# Fitting a minibinder to a bacterial PAS fold-4 domain

How can a pair of helices cover a surface of aromatic and aliphatic side chains while also accommodating the acidic residues around it? That is the problem posed by this site on a bacterial PAS fold-4 domain-containing protein. None of these binders has been made or assayed, so every structure and binding effect is a prediction.

Target sequence: MTADELRVVTEVPFLFWVKDQTGVYLWGNRKICQLAGDDVTGKTDRELPWSNNADALKAADDRVFSSGKPEYLQEYVDKSSCGEATLSVCKWLDEFEGRDCCFGISFIVDSQ

Starting binder, 65 residues: MSKEDRKERKRLFQKELDEFIAERDRFARRYREGKRSAKPLTLAQVFRNAERARIKFMGILKKYL

Here is the predicted structure of the unmutated complex.
Amino acid sequence: MTADELRVVTEVPFLFWVKDQTGVYLWGNRKICQLAGDDVTGKTDRELPWSNNADALKAADDRVFSSGKPEYLQEYVDKSSCGEATLSVCKWLDEFEGRDCCFGISFIVDSQ
Amino acid sequence: MSKEDRKERKRLFQKELDEFIAERDRFARRYREGKRSAKPLTLAQVFRNAERARIKFMGILKKYL
């Protein structure tokens, strides 16, 4: 998939994002950028409001890259535009711009 | 692909995407209502929903994109 192709799903009301193997966001939809209060492209989780949770988020991404299997989990962010949030997350490998990347969809299931 | 075919393909894509979004909205309401009614969804139910969501969403994208 490419960034141009994913443009048509920018407005889905859940988080949709793509990270490379180093944890850099290559693309994020409007919802994740709203949650971050910033464009996530070119940033890592350590450069976003939830930087305290970056190591746990990266560990899950790394399991997807190493196993090649999807991961389904709850993830927590302590800071966002919506405050604390608990996310129901699916992560998986797919091709983005000719590279194997970690794709994710996340649903806010609890926030404060 | 003709102009008419591209327009119809976009319409079908948006229809399937809208139906998927509506399904997600219903799940989110169930989750919040369960939490307030002292009958929350279990983690197993939440994870199965995430799996179904991935399969459906990626199925739509692969079909049309």

Each variant is built on the running best, initially the starting binder, and compared with it.

## The rim of the site

What follows from tyrosine in place of binder Lys62, which forms a salt bridge from helix 2 to target Asp94?

Prediction: Binding is about unchanged, and lysine stays. The tyrosine hydrogen-bonds to Asp94 and lies against it and target Met1, which may compensate for the missing charge pair.

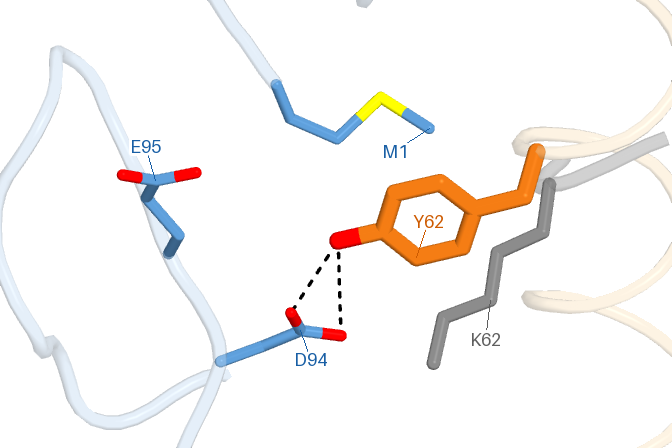
Tyrosine in place of Lys62 near target Met1, Asp94 and Glu95, with the old side chain gray, the new one orange and target residues blue. Dashes in these pictures mark polar contacts in a single prediction; the description keeps to bonds found in a majority of the models.

Binder Phe13 on helix 1 rests on target Val8, while Asn49 on helix 2 has no lasting target contact. How does a variant fare with methionine in place of Phe13 and aspartate in place of Asn49?

Prediction: The pair leaves computed binding much the same and is set aside. Methionine still meets Val8, suggesting that a flexible nonpolar chain can stand in for the ring.

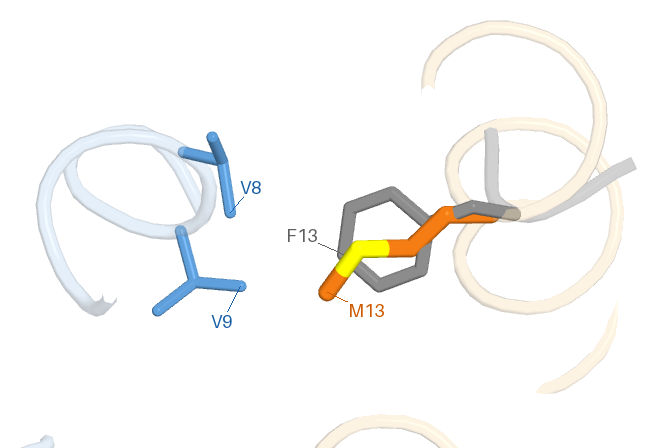
Methionine in place of Phe13, beside target Val8 and Val9.

On helix 1, binder Lys35 makes a salt bridge with target Asp110. What does leucine in place of Lys35 do?

Prediction: Modelled binding holds level, so lysine remains. Leucine only grazes target Val109 and cannot pair with the acid, which implies that this bridge contributes little.

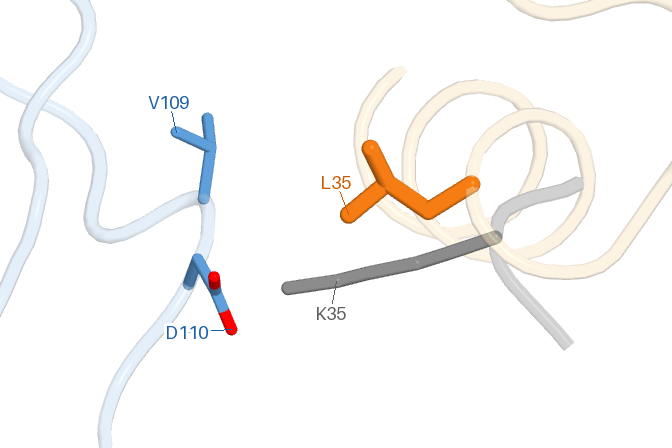
Leucine in place of Lys35, with target Val109 and Asp110.

## Along helix 2

Binder Glu51 lies against target Tyr72. What is the effect of valine in place of Glu51?

Prediction: Binding is reduced in the model. Valine still touches Tyr72, but binder Phe47 loses target Leu73. A shorter side chain, less suited to a helix, may disturb how this stretch sits.

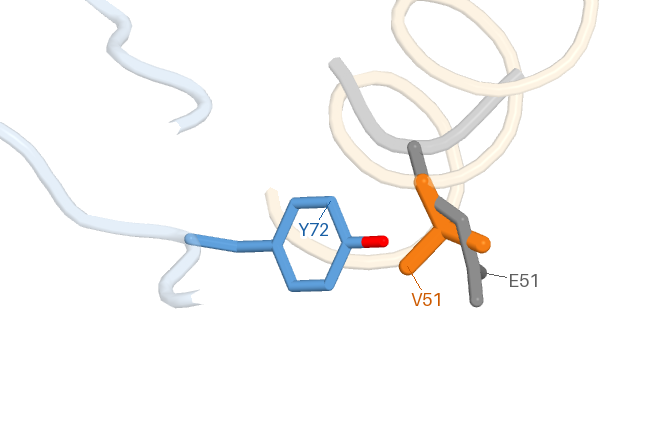
Valine in place of Glu51, next to target Tyr72.

Near the end of the helix, binder Leu61 contacts target Met1 and Phe16, and Lys62 pairs with target Asp94. What about tyrosine in place of Leu61 together with isoleucine in place of Lys62?

Prediction: This combination reduces expected binding. The tyrosine reaches target Met1, Val8 and Val9 and hydrogen-bonds to the Glu5 backbone, but the Phe16 contact is gone. Isoleucine finds no steady partner, and binder Phe13 leaves Val8. The bulky ring may crowd this corner, although neither change is tested alone.

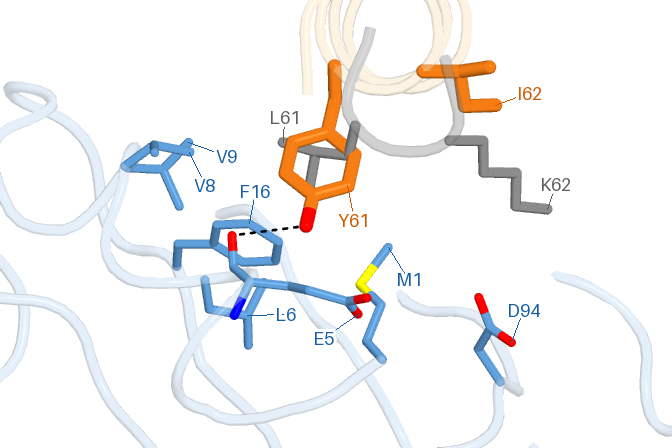
Tyrosine in place of Leu61 and isoleucine in place of Lys62, with target residues including Met1, Glu5, Phe16 and Asp94.

## Charged side chains over the strands

Binder Arg24 extends from helix 1 onto target Phe107. How does isoleucine in place of Arg24 compare?

Prediction: There is no appreciable shift in computed binding, and the running best stands. Isoleucine also lies on Phe107, so the contact probably depends on hydrocarbon more than charge.

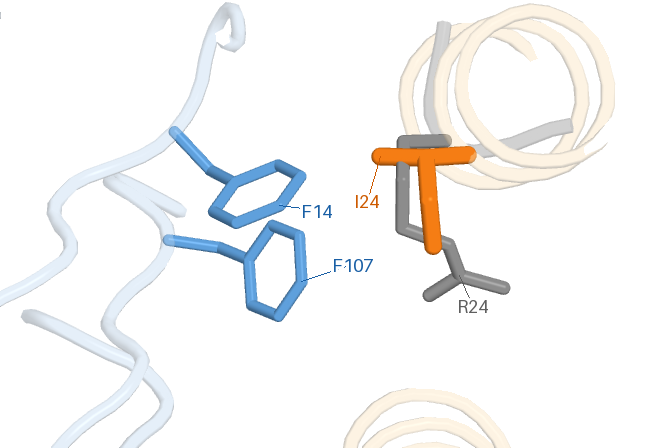
Isoleucine in place of Arg24, near target Phe14 and Phe107.

Suppose the binder has arginine in place of Lys35, the partner of target Asp110. What happens?

Prediction: Binding is expected to be essentially unchanged, and lysine is retained. Arginine keeps the bridge and adds packing against Asp110. Together with the leucine result, this suggests a tolerant position.

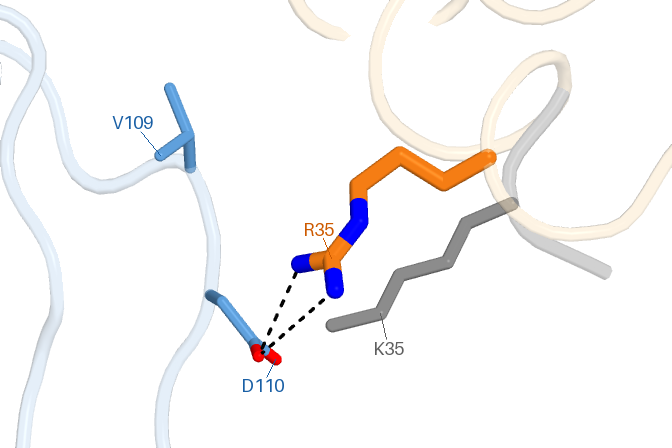
Arginine in place of Lys35, with target Val109 and Asp110.

On helix 2, binder Arg54 touches target Pro70, Cys90 and Trp92 and hydrogen-bonds to Tyr72. What comes of lysine in place of Arg54?

Prediction: Modelled binding is improved, and Lys54 joins the running best. It lies along Tyr72, Cys90 and Trp92 without the hydrogen bond. Binder Phe27 and Tyr31 gain contacts with target Val109 and Asp110, respectively, while the Lys62 bridge lapses. The slimmer lysine may fit between the aromatic rings more easily than a broad guanidinium group.

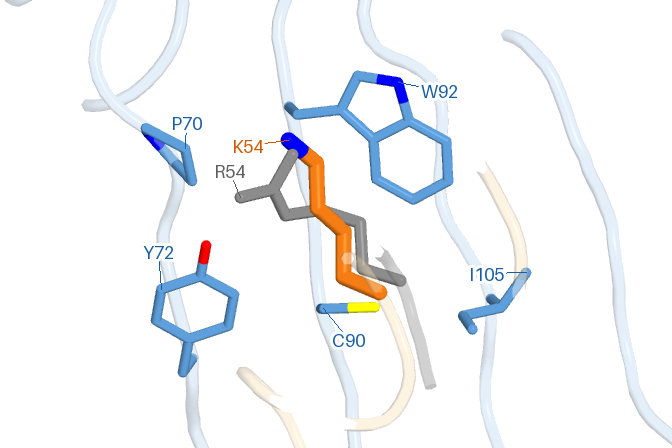
Lysine in place of Arg54, among target Pro70, Tyr72, Cys90, Trp92 and Ile105.

Binder Glu51 still leans on target Tyr72. What does aspartate in place of Glu51 bring?

Prediction: It brings reduced computed binding. Aspartate touches Tyr72 and even hydrogen-bonds to it, but helix 1 loses contacts with target Phe107, Val109 and Asp110. Valine and aspartate are both shorter and poorer helix formers than glutamate, so reach or helix stability may matter more than charge.

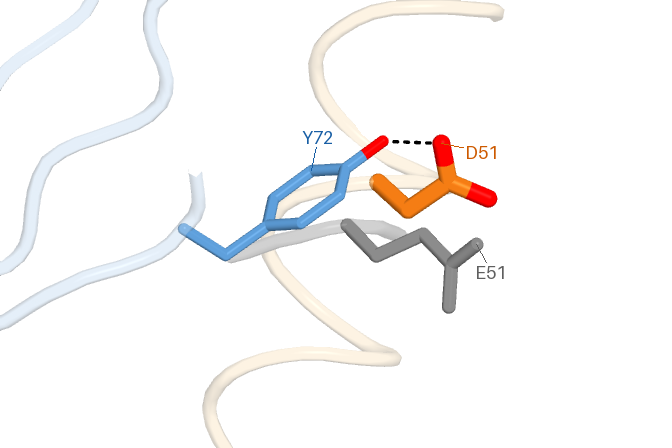
Aspartate in place of Glu51, beside target Tyr72.

## Either side of the turn between the helices

Early in helix 2, binder Leu43 just brushes target Gln74. Does histidine in place of Leu43 make a difference?

Prediction: Expected binding stays about where it is, and the change is not kept. Histidine has no persistent target contact, consistent with a peripheral position.

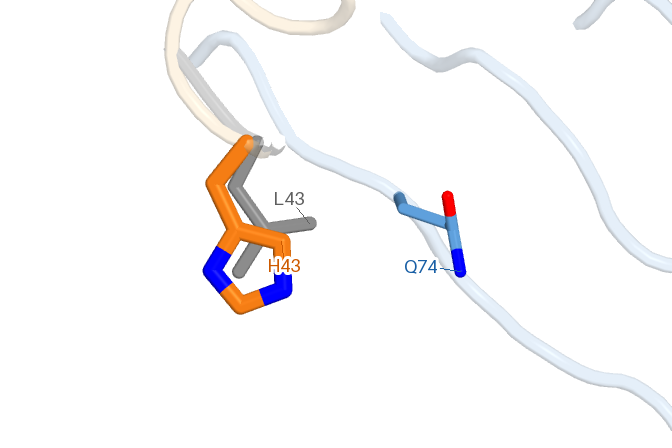
Histidine in place of Leu43, near target Gln74.

Binder Arg32, late in helix 1, makes only glancing contact with target Val109 and Asp110. How does the design respond to isoleucine in place of Arg32?

Prediction: Its modelled binding is reduced. Isoleucine makes no steady contact, and binder Tyr31 loses a hydrogen bond to target Gln74, while binder Phe20 and Phe27 lose packing. Arginine may help position the helix through attraction to Asp110.

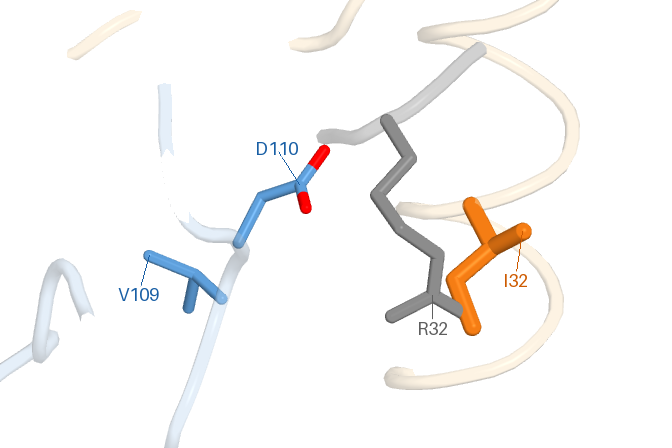
Isoleucine in place of Arg32, with target Val109 and Asp110.

What results from alanine in place of binder Val46, a helix 2 residue that skims target Gln74 and Ser88?

Prediction: The smaller residue reduces computed binding. Alanine retains only a faint contact with Gln74, and binder Phe47 loses target Leu73. Valine's bulk may support the neighbouring packing.

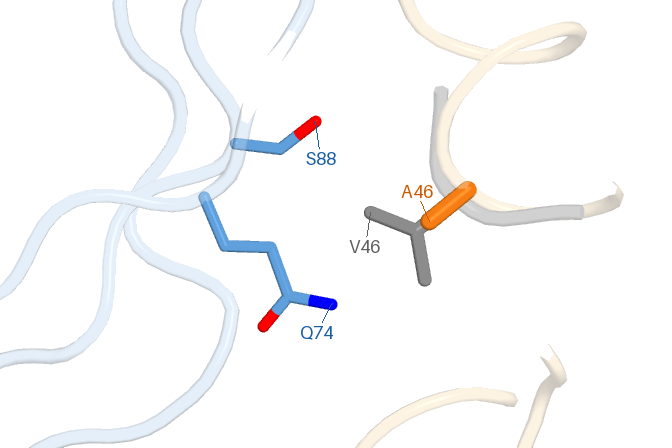
Alanine in place of Val46, near target Gln74 and Ser88.

## The middle of the sheet

Binder Ala50, midway along helix 2, sits against target Tyr72. What happens with leucine in place of Ala50?

Prediction: Binding is improved in the model, and Leu50 is carried forward. It reaches target Ser88, Val89 and Phe107. The binder's Lys62 bridge returns, although some helix 1 contacts drop away. Leucine probably fills space that a methyl group leaves empty, burying more nonpolar surface.

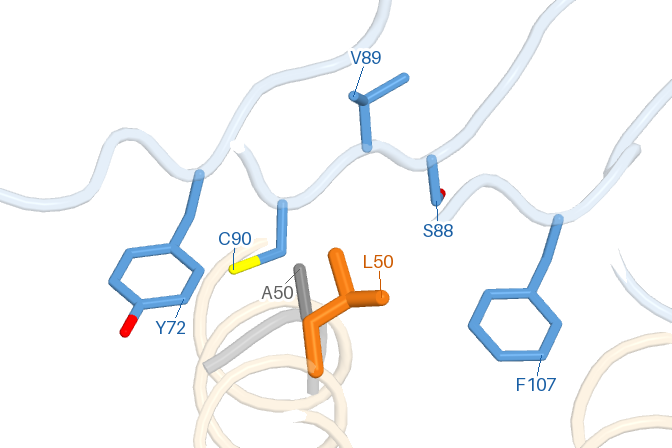
Leucine in place of Ala50, among target Tyr72, Ser88, Val89, Cys90 and Phe107.

One turn along, binder Ala53 lightly touches target Ile105. What does leucine in place of Ala53 give?

Prediction: Expected binding is reduced, so alanine stays. This leucine makes only marginal contact with target Phe107, suggesting that there is no comparable hollow for it to fill.

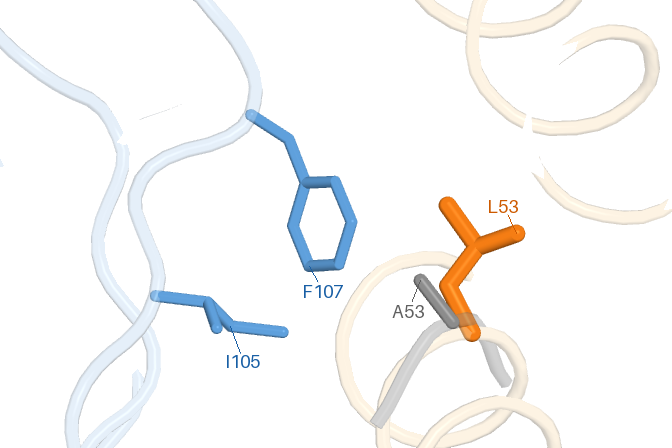
Leucine in place of Ala53, beside target Ile105 and Phe107.

## Helix 1 and the target's Pro13 loop

Binder Asp25 is just within reach of target Pro13. How does glutamate in place of Asp25 fare?

Prediction: The change improves computed binding and enters the running best. Glutamate has no stable target contact, so the contacts do not explain the gain. Its greater preference for helices is one possibility.

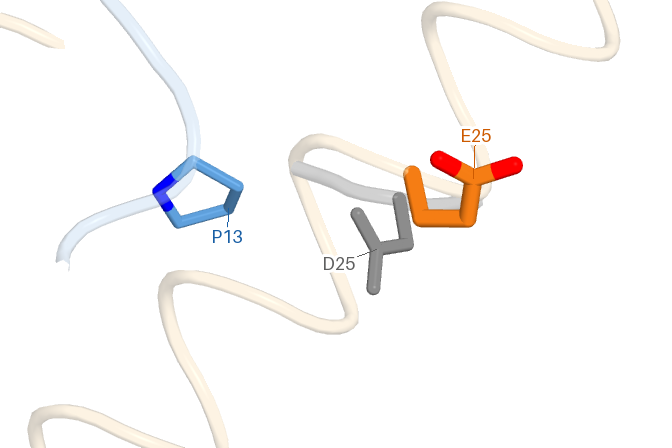
Glutamate in place of Asp25, near target Pro13.

Binder Leu17 rests on target Val9 and Val12, and binder Arg24 on target Phe107. What follows from valine in place of Leu17 with glutamine in place of Arg24?

Prediction: Together they give improved modelled binding, and both are kept. Valine scarcely reaches Val12, while glutamine holds the Phe107 contact. Binder Ala53, Phe57 and Met58 gain contacts with target Phe107, Val12 and Phe16, respectively. Smaller side chains on helix 1 may let helix 2 settle closer, but the gain cannot be assigned to either change.

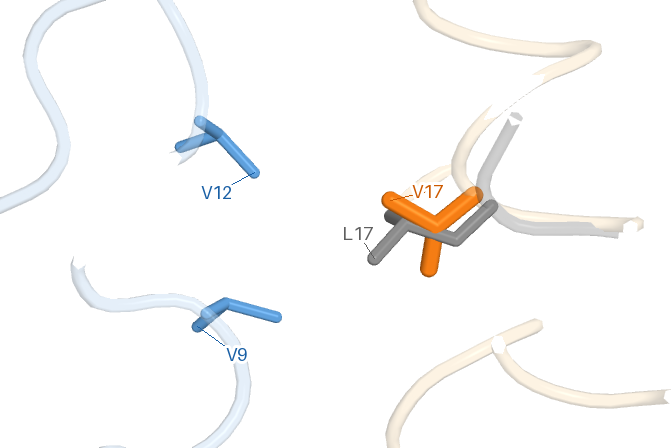
Valine in place of Leu17, with target Val9 and Val12.

## The whole interface

That variant is the overall best, with predicted binding far better than at the start and a confidently modelled interface. It carries Val17, Gln24, Glu25, Leu50 and Lys54.

Final sequence: MSKEDRKERKRLFQKEVDEFIAEQERFARRYREGKRSAKPLTLAQVFRNLERAKIKFMGILKKYL

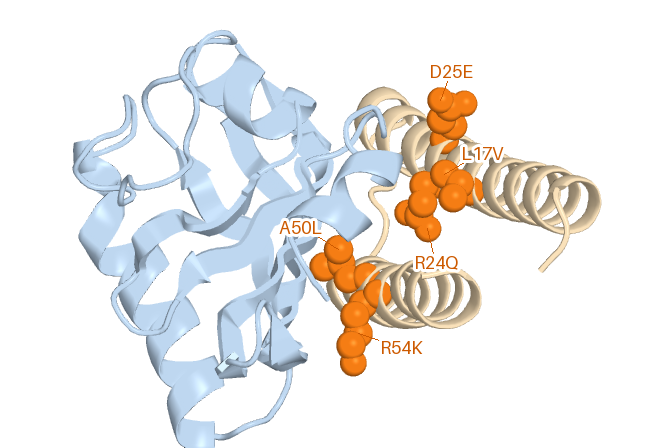
The final complex, with the target pale blue, the binder pale orange and side chains that differ from the start as orange spheres.

The predictions favor a largely nonpolar face centred on helix 2. Binder Phe47 and Leu50 cover the strands around target Tyr72, and binder Lys54 lies on target Cys90 and Trp92. Binder Phe57, Met58 and Leu61 gather around target Phe16. From helix 1, Phe13, Phe20, Ile21 and Tyr31 extend the packing. Binder Lys35 and Lys62 meet acids at the rim, though either bridge alone appears replaceable.

Side-chain size seems to matter position by position. On the binder, the predictions favor leucine at 50 but alanine at 53, lysine over arginine at 54, glutamate at 25 and 51, and Val17 paired with Gln24. They argue against shortening Glu51 or Val46, putting isoleucine in place of Arg32, or combining Tyr61 with Ile62.